# A minibinder on the sheet and loops of a DUF4232 domain

The starting design was a 74-residue minibinder that lay across the strands and adjoining loops of a DUF4232 domain-containing protein from Actinomadura luteofluorescens.

Target sequence: MLAASLSGLDAGAGNRYVTLTLTNKSGKHCRTGGWAGLQLSGAAGRIPTKVFREGTARTIVIPNGGRAYARLHWAVVPADDETGTTCEPVADTLKVIPPNQTEAVSAMWKYGPVCQHGEIRLTPLATTPPA

Starting binder sequence: DGTLYRAEAKNLKTGKTITAYILKHKDFEQPLVKIEKDGLLVPVNITDYKPGKTIIFEDGDNKYIVYEKELEKV

In silico complex, binder last:
């Protein structure tokens, strides 16, 4: 079982970046690779989320207690049909399906609205943190 | 929690098929598509998704189509 957490907000010029960390708490080595599934969520349910996958998937091994990382990148500039200054509703949770699982895990979302109808650019899982 | 399906995905250029696995989860808008590489189901990039109808995904230079009516629960 991989556990999910978010950290490392980098903000500027209408762009936001955070690091998704998946921690292997299974007691065993974990083979995985590629992109996690993502879904923003709030009190009323799903919030628009559209993942654009960047990069090339690679198989990695996460030792017990080890970590894998991905970078999320989104905009806080409203789309044309998100008129005014309002974007999508603000999530409180990011639901994550690790590539090697069928079950979702959750992380707290404390990063505000994801504009452009929930577009998130996502890197593949890697064994080193993003820069 | 999520439900895994299997289907034959058809290469859009050659017509040849590969096995694809589609994960659907009630809390997620988009499915995940995976193909087998080295004994591991590896996610691939979806390029077009018509819910209830078709999923188009890519693997390298190849594009494939899955018809959702042909999904079989694993």
């Amino acid at each position: 079982m991989l556990a999910a957490s978010l950290s490392g907000l980098d903000a500027g010029a209408g762009n936001r970046y955070v690091t998704l960390t998946l921690t292997n708490k299974s007691g065993k080595h974990c083979r995985t690779g590629g992109w996690a599934g993502l879904q923003l969520s709030g009190a009323a349910g799903r919030i628009p989320t559209k993942v654009f996958r960047e990069g090339t998937a690679r198989t990695i091994v996460i030792p017990n207690g080890g970590r894998a990382y991905a970078r999320l990148h989104w905009a806080v500039v409203p789309a044309d049909d998100e008129t005014g200054t309002t974007c999508e509703p603000v999530a409180d949770t990011l639901k994550v399906i690790p590539p090697n699982q069928t079950e979702a895990v959750s992380a707290m979302w404390k990063y505000g609205p994801v504009c452009q109808h929930g577009e998130i650019r996502l890197t593949p899982l890697a064994t080193t943190p993003p820069a | 929690d999520g439900t895994l399906y299997r289907a034959e995905a058809k290469n859009l250029k050659t017509g040849k098929t590969i096995t694809a696995y589609i994960l659907k989860h009630k809390d997620f808008e988009q499915p995940l598509v995976k193909i087998e590489k080295d004994g591991l189901l590896v996610p691939v990039n979806i390029t077009d998704y018509k819910p209830g109808k078709t999923i188009i995904f890519e693997d390298g230079d190849n594009k494939y189509i899955v018809y959702e009516k042909e999904l079989e629960k694993v």

The binder's Leu23, His25, Phe28 and Leu32 gathered around the target's Ile97, while its fourth strand ran from target Arg31 toward Pro99. All structures and binding outcomes here were estimated by computation, and none was measured. Each variant was compared with its parent, the best design up to that point.

## The Phe28 loop and its neighbors

F28Y/Q30S/L41Y was predicted to diminish binding. Binder Phe28 had rested against target Gly37, Leu38, Gln39, Lys95, Val96, Ile97 and Ala104, whereas Gln30 and Leu41 only grazed the target. The variant could not be placed reliably, so it remained conjecture that the tyrosine hydroxyl was hard to accommodate at position 28.

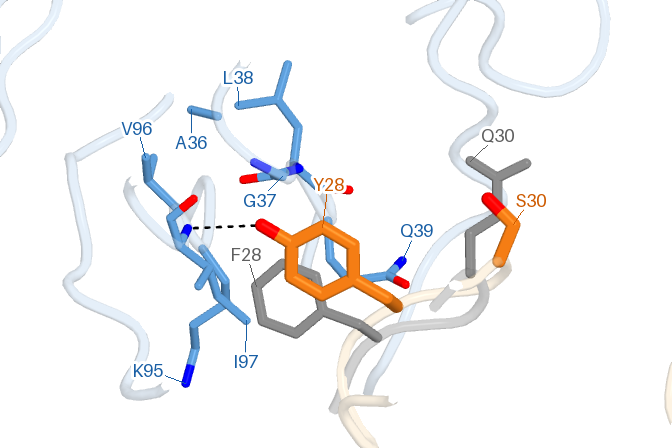
F28Y and Q30S are shown near target Gly37, Gln39 and Ile97, with old side chains gray, new ones orange and target residues blue. Each close-up shows one of several predicted models, with close polar atoms joined by dashes; some don't hold up in repeat predictions, and the text doesn't count them.

K26S/F28M/K34I was expected to give a weaker binder, and its placement was uncertain. Flexible methionine replaced the flat ring, and isoleucine could not reproduce the hydrogen bonds from binder Lys34 to the backbone of target Pro99 and Gln101. Lys26 had only brushed target Arg46. The separate effects could not be distinguished.

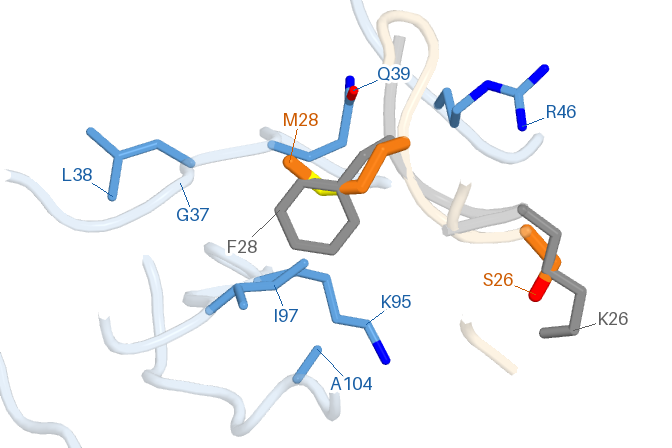
F28M and K26S are shown with target Gln39, Arg46 and Ile97.

With D1R/G2N/F28E, predicted binding diminished sharply, and no dependable arrangement emerged. Binder Asp1 and Gly2 had hydrogen-bonded to the backbone of target Ala104 and Thr102, respectively. Those bonds may have been disturbed, and glutamate at position 28 would have brought a charge against largely nonpolar surface.

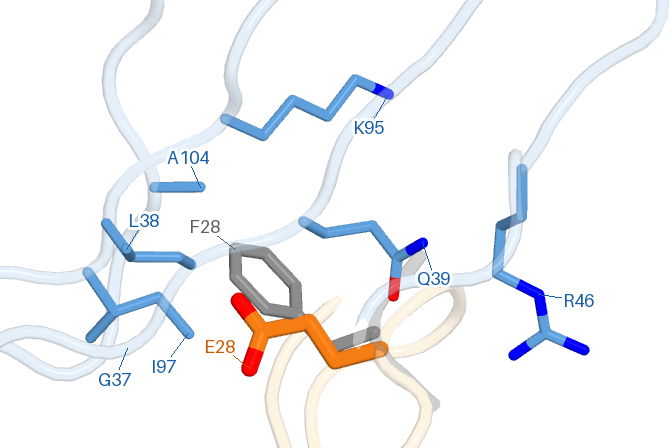
F28E, laid onto the parent's pose, is shown with target Leu38, Lys95 and Ile97.

The L23V/E29L/L32K variant was expected to be a weaker binder. In the parent, Leu23 and Leu32 both covered target Ile97, and Glu29 hydrogen-bonded to target Gln39 and the Thr49 backbone. No trustworthy placement was found, but shortening one leucine, charging the other and removing the carboxylate could each have been costly.

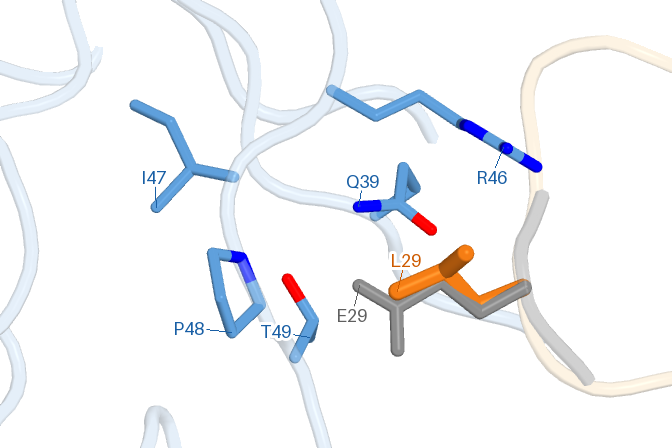
E29L is shown beside target Gln39, Arg46 and Thr49.

## The center and rim of the interface

H25N/L40E left predicted binding essentially unchanged and was not retained. Binder His25 had lain against target Ile97 and Ala104, but asparagine only skimmed Ile97. Glu40 exchanged leucine's packing against target Arg31, Thr32 and Thr59 for a salt bridge to Arg31, which may have offset the lost contacts.

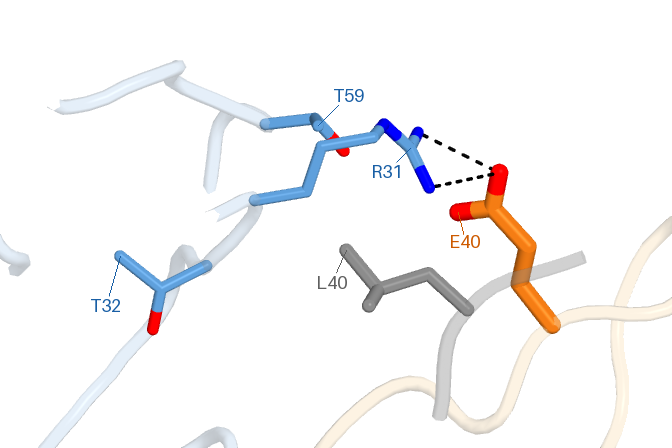
L40E is shown with target Arg31, Thr32 and Thr59.

F28L/N45L was predicted to diminish binding greatly, leaving the binder's position unresolved. Leucine kept position 28 hydrophobic but lacked the ring's broad face, and at position 45 it replaced a polar residue that had leaned on target Arg53. Hydrophobicity alone may not have sufficed.

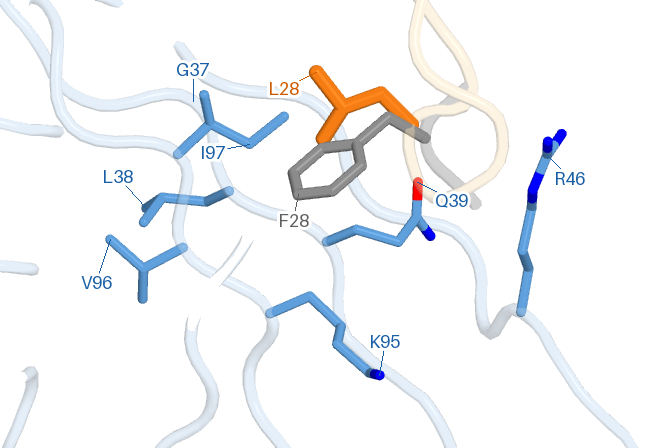
F28L is shown among target Gly37, Leu38 and Ile97.

A much weaker binder was expected from D1N/F28Y, again without a credible placement. The binder lost the charge at position 1, beside target Glu103, and gained a hydroxyl on the ring at position 28. Both tyrosine variants had now fared poorly, suggesting a preference for phenylalanine, although neither isolated it.

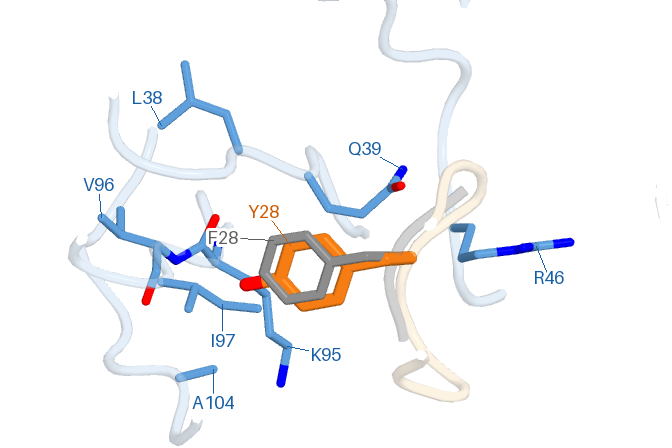
F28Y is shown with target Gln39, Lys95 and Ile97.

## The fourth strand and its surroundings

K24Y/P43F was predicted to boost binding and became the parent. Binder Pro43 had touched only target Pro99, whereas phenylalanine also reached Ala36, Gly37, Arg53 and Ile97, though binder Phe28 gave up some contacts. Position 24 had no lasting contact before or after. The ring's wider coverage was therefore the likelier explanation, but an indirect contribution from Tyr24 was possible.

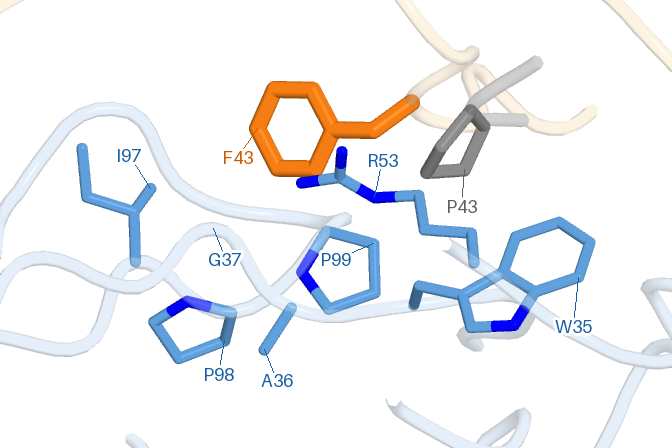
P43F is shown with target Ala36, Arg53, Ile97 and Pro99.

D27N/F43W was expected to make a weaker binder and could not be positioned with confidence. Asparagine removed the charge behind the salt bridge from binder Asp27 to target Lys95. Tryptophan may also have been too bulky for the space that Phe43 occupied.

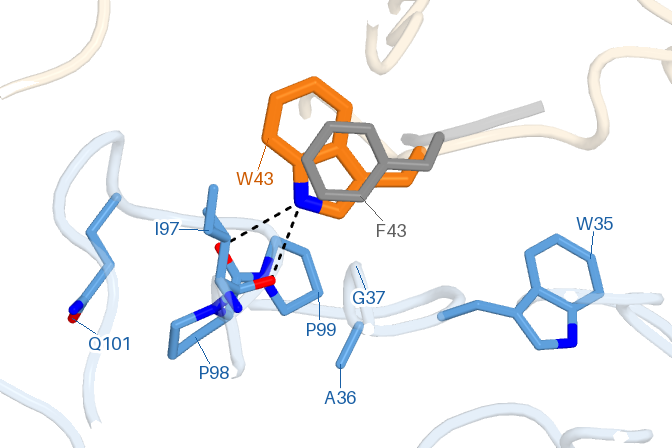
F43W is shown near target Trp35, Ile97 and Pro99.

A stronger binder was expected from D38Y/V44D, which became the next parent. Tyr38, like the aspartate it replaced, only brushed target Arg31 and Thr59, and now Ala57 as well. The binder's main chain at position 44 gained a hydrogen bond to target Arg53, as did binder Asn45. Because the former bond did not use the new carboxylate, a local shift may have mattered more than charge.

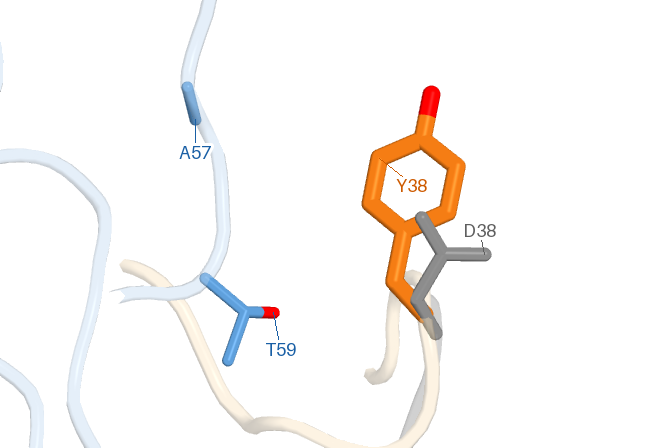
D38Y is shown beside target Ala57 and Thr59.

K34A/Y38D/D44V was predicted to boost binding greatly and was carried forward. Alanine gave up the hydrogen bond from binder Lys34 to the target's Gln101 backbone. The restored Asp38 formed a salt bridge with target Arg31 and a hydrogen bond with Thr59, Val44 kept the main-chain bond to Arg53, and binder Leu40 reached target Asn100.

Since two substitutions were reversions, this design differed from the K24Y/P43F variant only by K34A, which thus accounted for the gain over that earlier parent. Removing the long lysine may have let the fourth strand settle against the target's Asn100 loop.

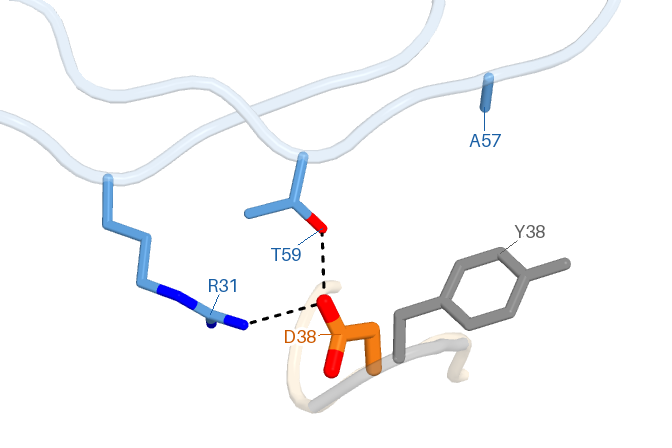
Y38D is shown with target Arg31, Ala57 and Thr59.

H25N/L40E/L41F was expected to yield a far weaker binder. Asn25 again made only faint contact, and Glu40 again paired with target Arg31. Binder Leu41, however, had formed main-chain hydrogen bonds with target Asn100, and these vanished with phenylalanine. The earlier neutrality of H25N/L40E cast suspicion on L41F, although the parent had since changed.

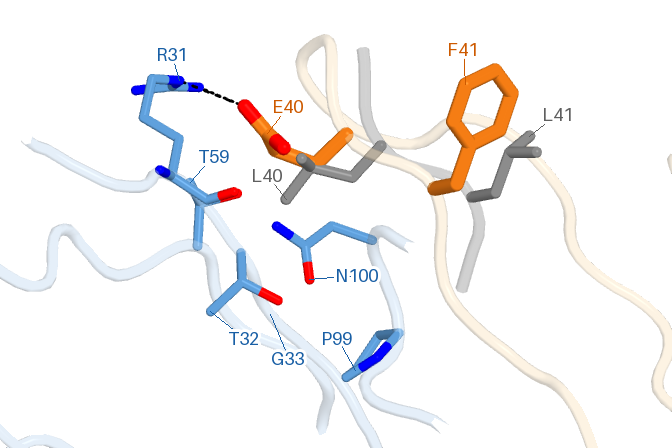
L40E and L41F are shown with target Arg31, Pro99 and Asn100.

Predicted binding diminished steeply with L23A/L40F/V42P. Ala23 no longer reached target Ile97, Phe40 lost Arg31 and Asn100 while gaining Gly33, and Pro42 lost valine's contact with target Trp35. Proline also lacks a backbone amide hydrogen and may have distorted the strand.

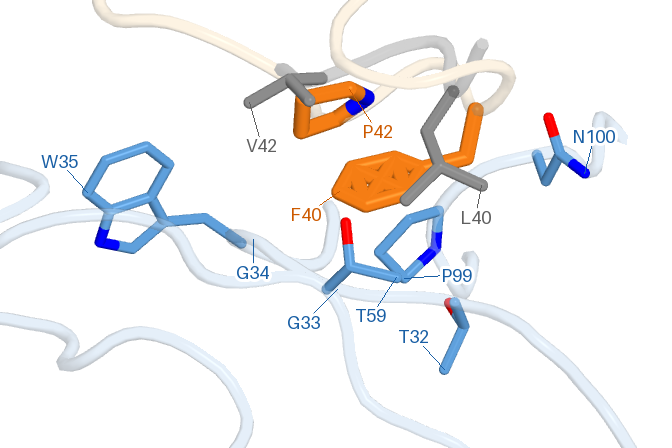
L40F and V42P are shown with target Thr32, Gly33 and Trp35.

## Polar loops and strand packing

E29S/N45L was predicted to diminish binding substantially. Ser29 kept hydrogen bonds to target Gln39 but, being shorter, lost Pro48 and the Thr49 backbone. Leu45 still touched target Arg53, but lacked asparagine's bond to that residue's backbone and its contact with Phe52. Binder Asp38 also lost its salt bridge, suggesting that the disturbance spread.

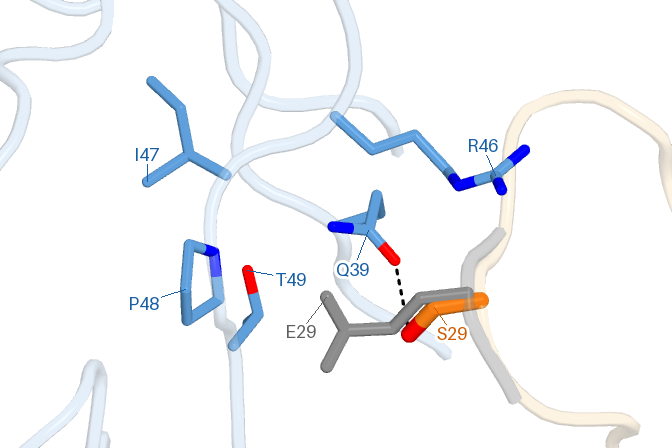
E29S is shown with target Gln39, Pro48 and Thr49.

L23A/L40M was expected to be a much weaker binder, with no reliable placement. Alanine removed most of a side chain that had covered target Ile97 and Thr102, and methionine replaced the branched leucine beside target Arg31 and Thr59. The recurrence of L23A in a poor variant suggested that bulk mattered there.

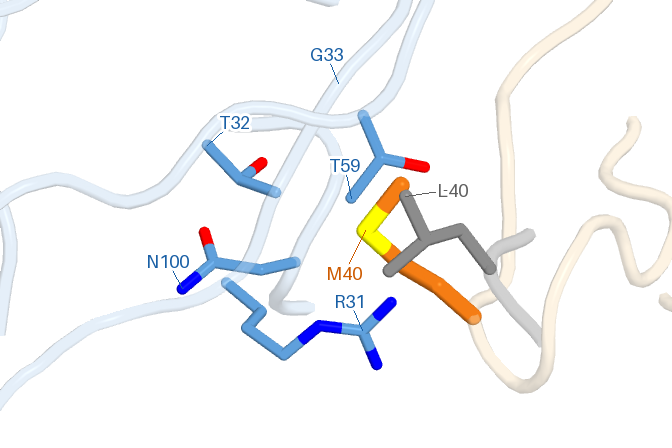
L40M is shown with target Arg31, Thr59 and Asn100.

For A34M/D61K, the prediction was greatly diminished binding. Met34 merely grazed target Gln101, which alanine had not steadily contacted, while binder Leu32 lost target Gly37 and Ile97. Position 61 made no persistent contact in either form. A long side chain at position 34 may have propped the surfaces apart, though the charge reversal could have acted indirectly.

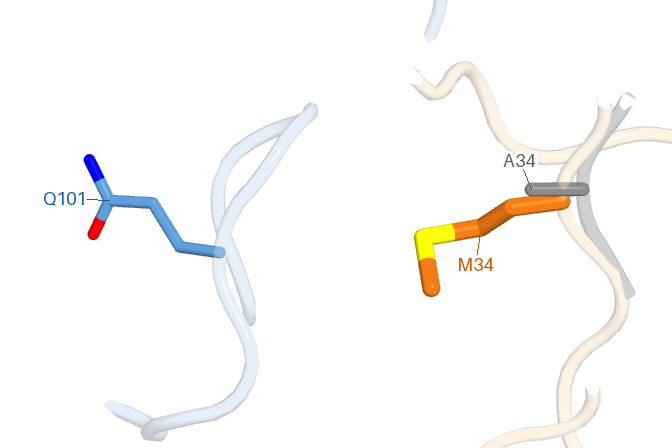
A34M is shown beside target Gln101.

E29D/L40P/F43W was expected to produce a far weaker binder despite new polar contacts. Asp29 kept its hydrogen bonds and gained a salt bridge to target Arg46, but Pro40 retained only Arg31. Trp43 hydrogen-bonded to the backbone of target Gly33 and Pro98 while losing Arg53 and Ile97, and binder Asp38 lost its salt bridge. The new bonds apparently did not compensate for these losses.

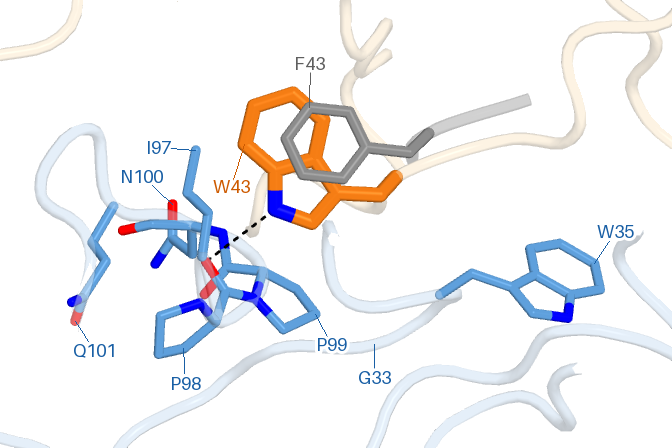
F43W is shown with target Gly33, Ile97, Pro98 and Pro99.

## What the target's surface favored

The best design carried K24Y/K34A/P43F relative to the start. It was expected to be a far stronger binder, and its interface was modelled with confidence.

Final binder sequence: DGTLYRAEAKNLKTGKTITAYILYHKDFEQPLVAIEKDGLLVFVNITDYKPGKTIIFEDGDNKYIVYEKELEKV

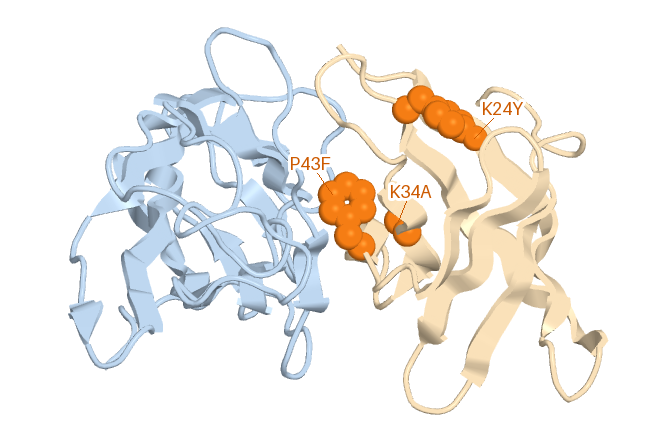
The final complex is shown with the target pale blue, the binder pale orange and the side chains that differ from the start as orange spheres.

The predictions favored hydrophobic coverage of target Ile97 by binder Leu23, Leu32, Phe28 and Phe43, together with a small residue at position 34. They also favored Leu40, Leu41 and Val42 in the fourth strand, with the main chain of Leu41 bonded to target Asn100. Around this core, they favored acidic Asp27 and Asp38 opposite target Lys95 and Arg31, Glu29 reaching Gln39 and Thr49, and polar Asn45 beside Arg53.

Most substitutions came in groups, so the cautions were tentative. The predictions argued against replacing Phe28, shortening Leu23, enlarging Phe43 to tryptophan, placing a long side chain at position 34, or introducing proline at position 40 or 42.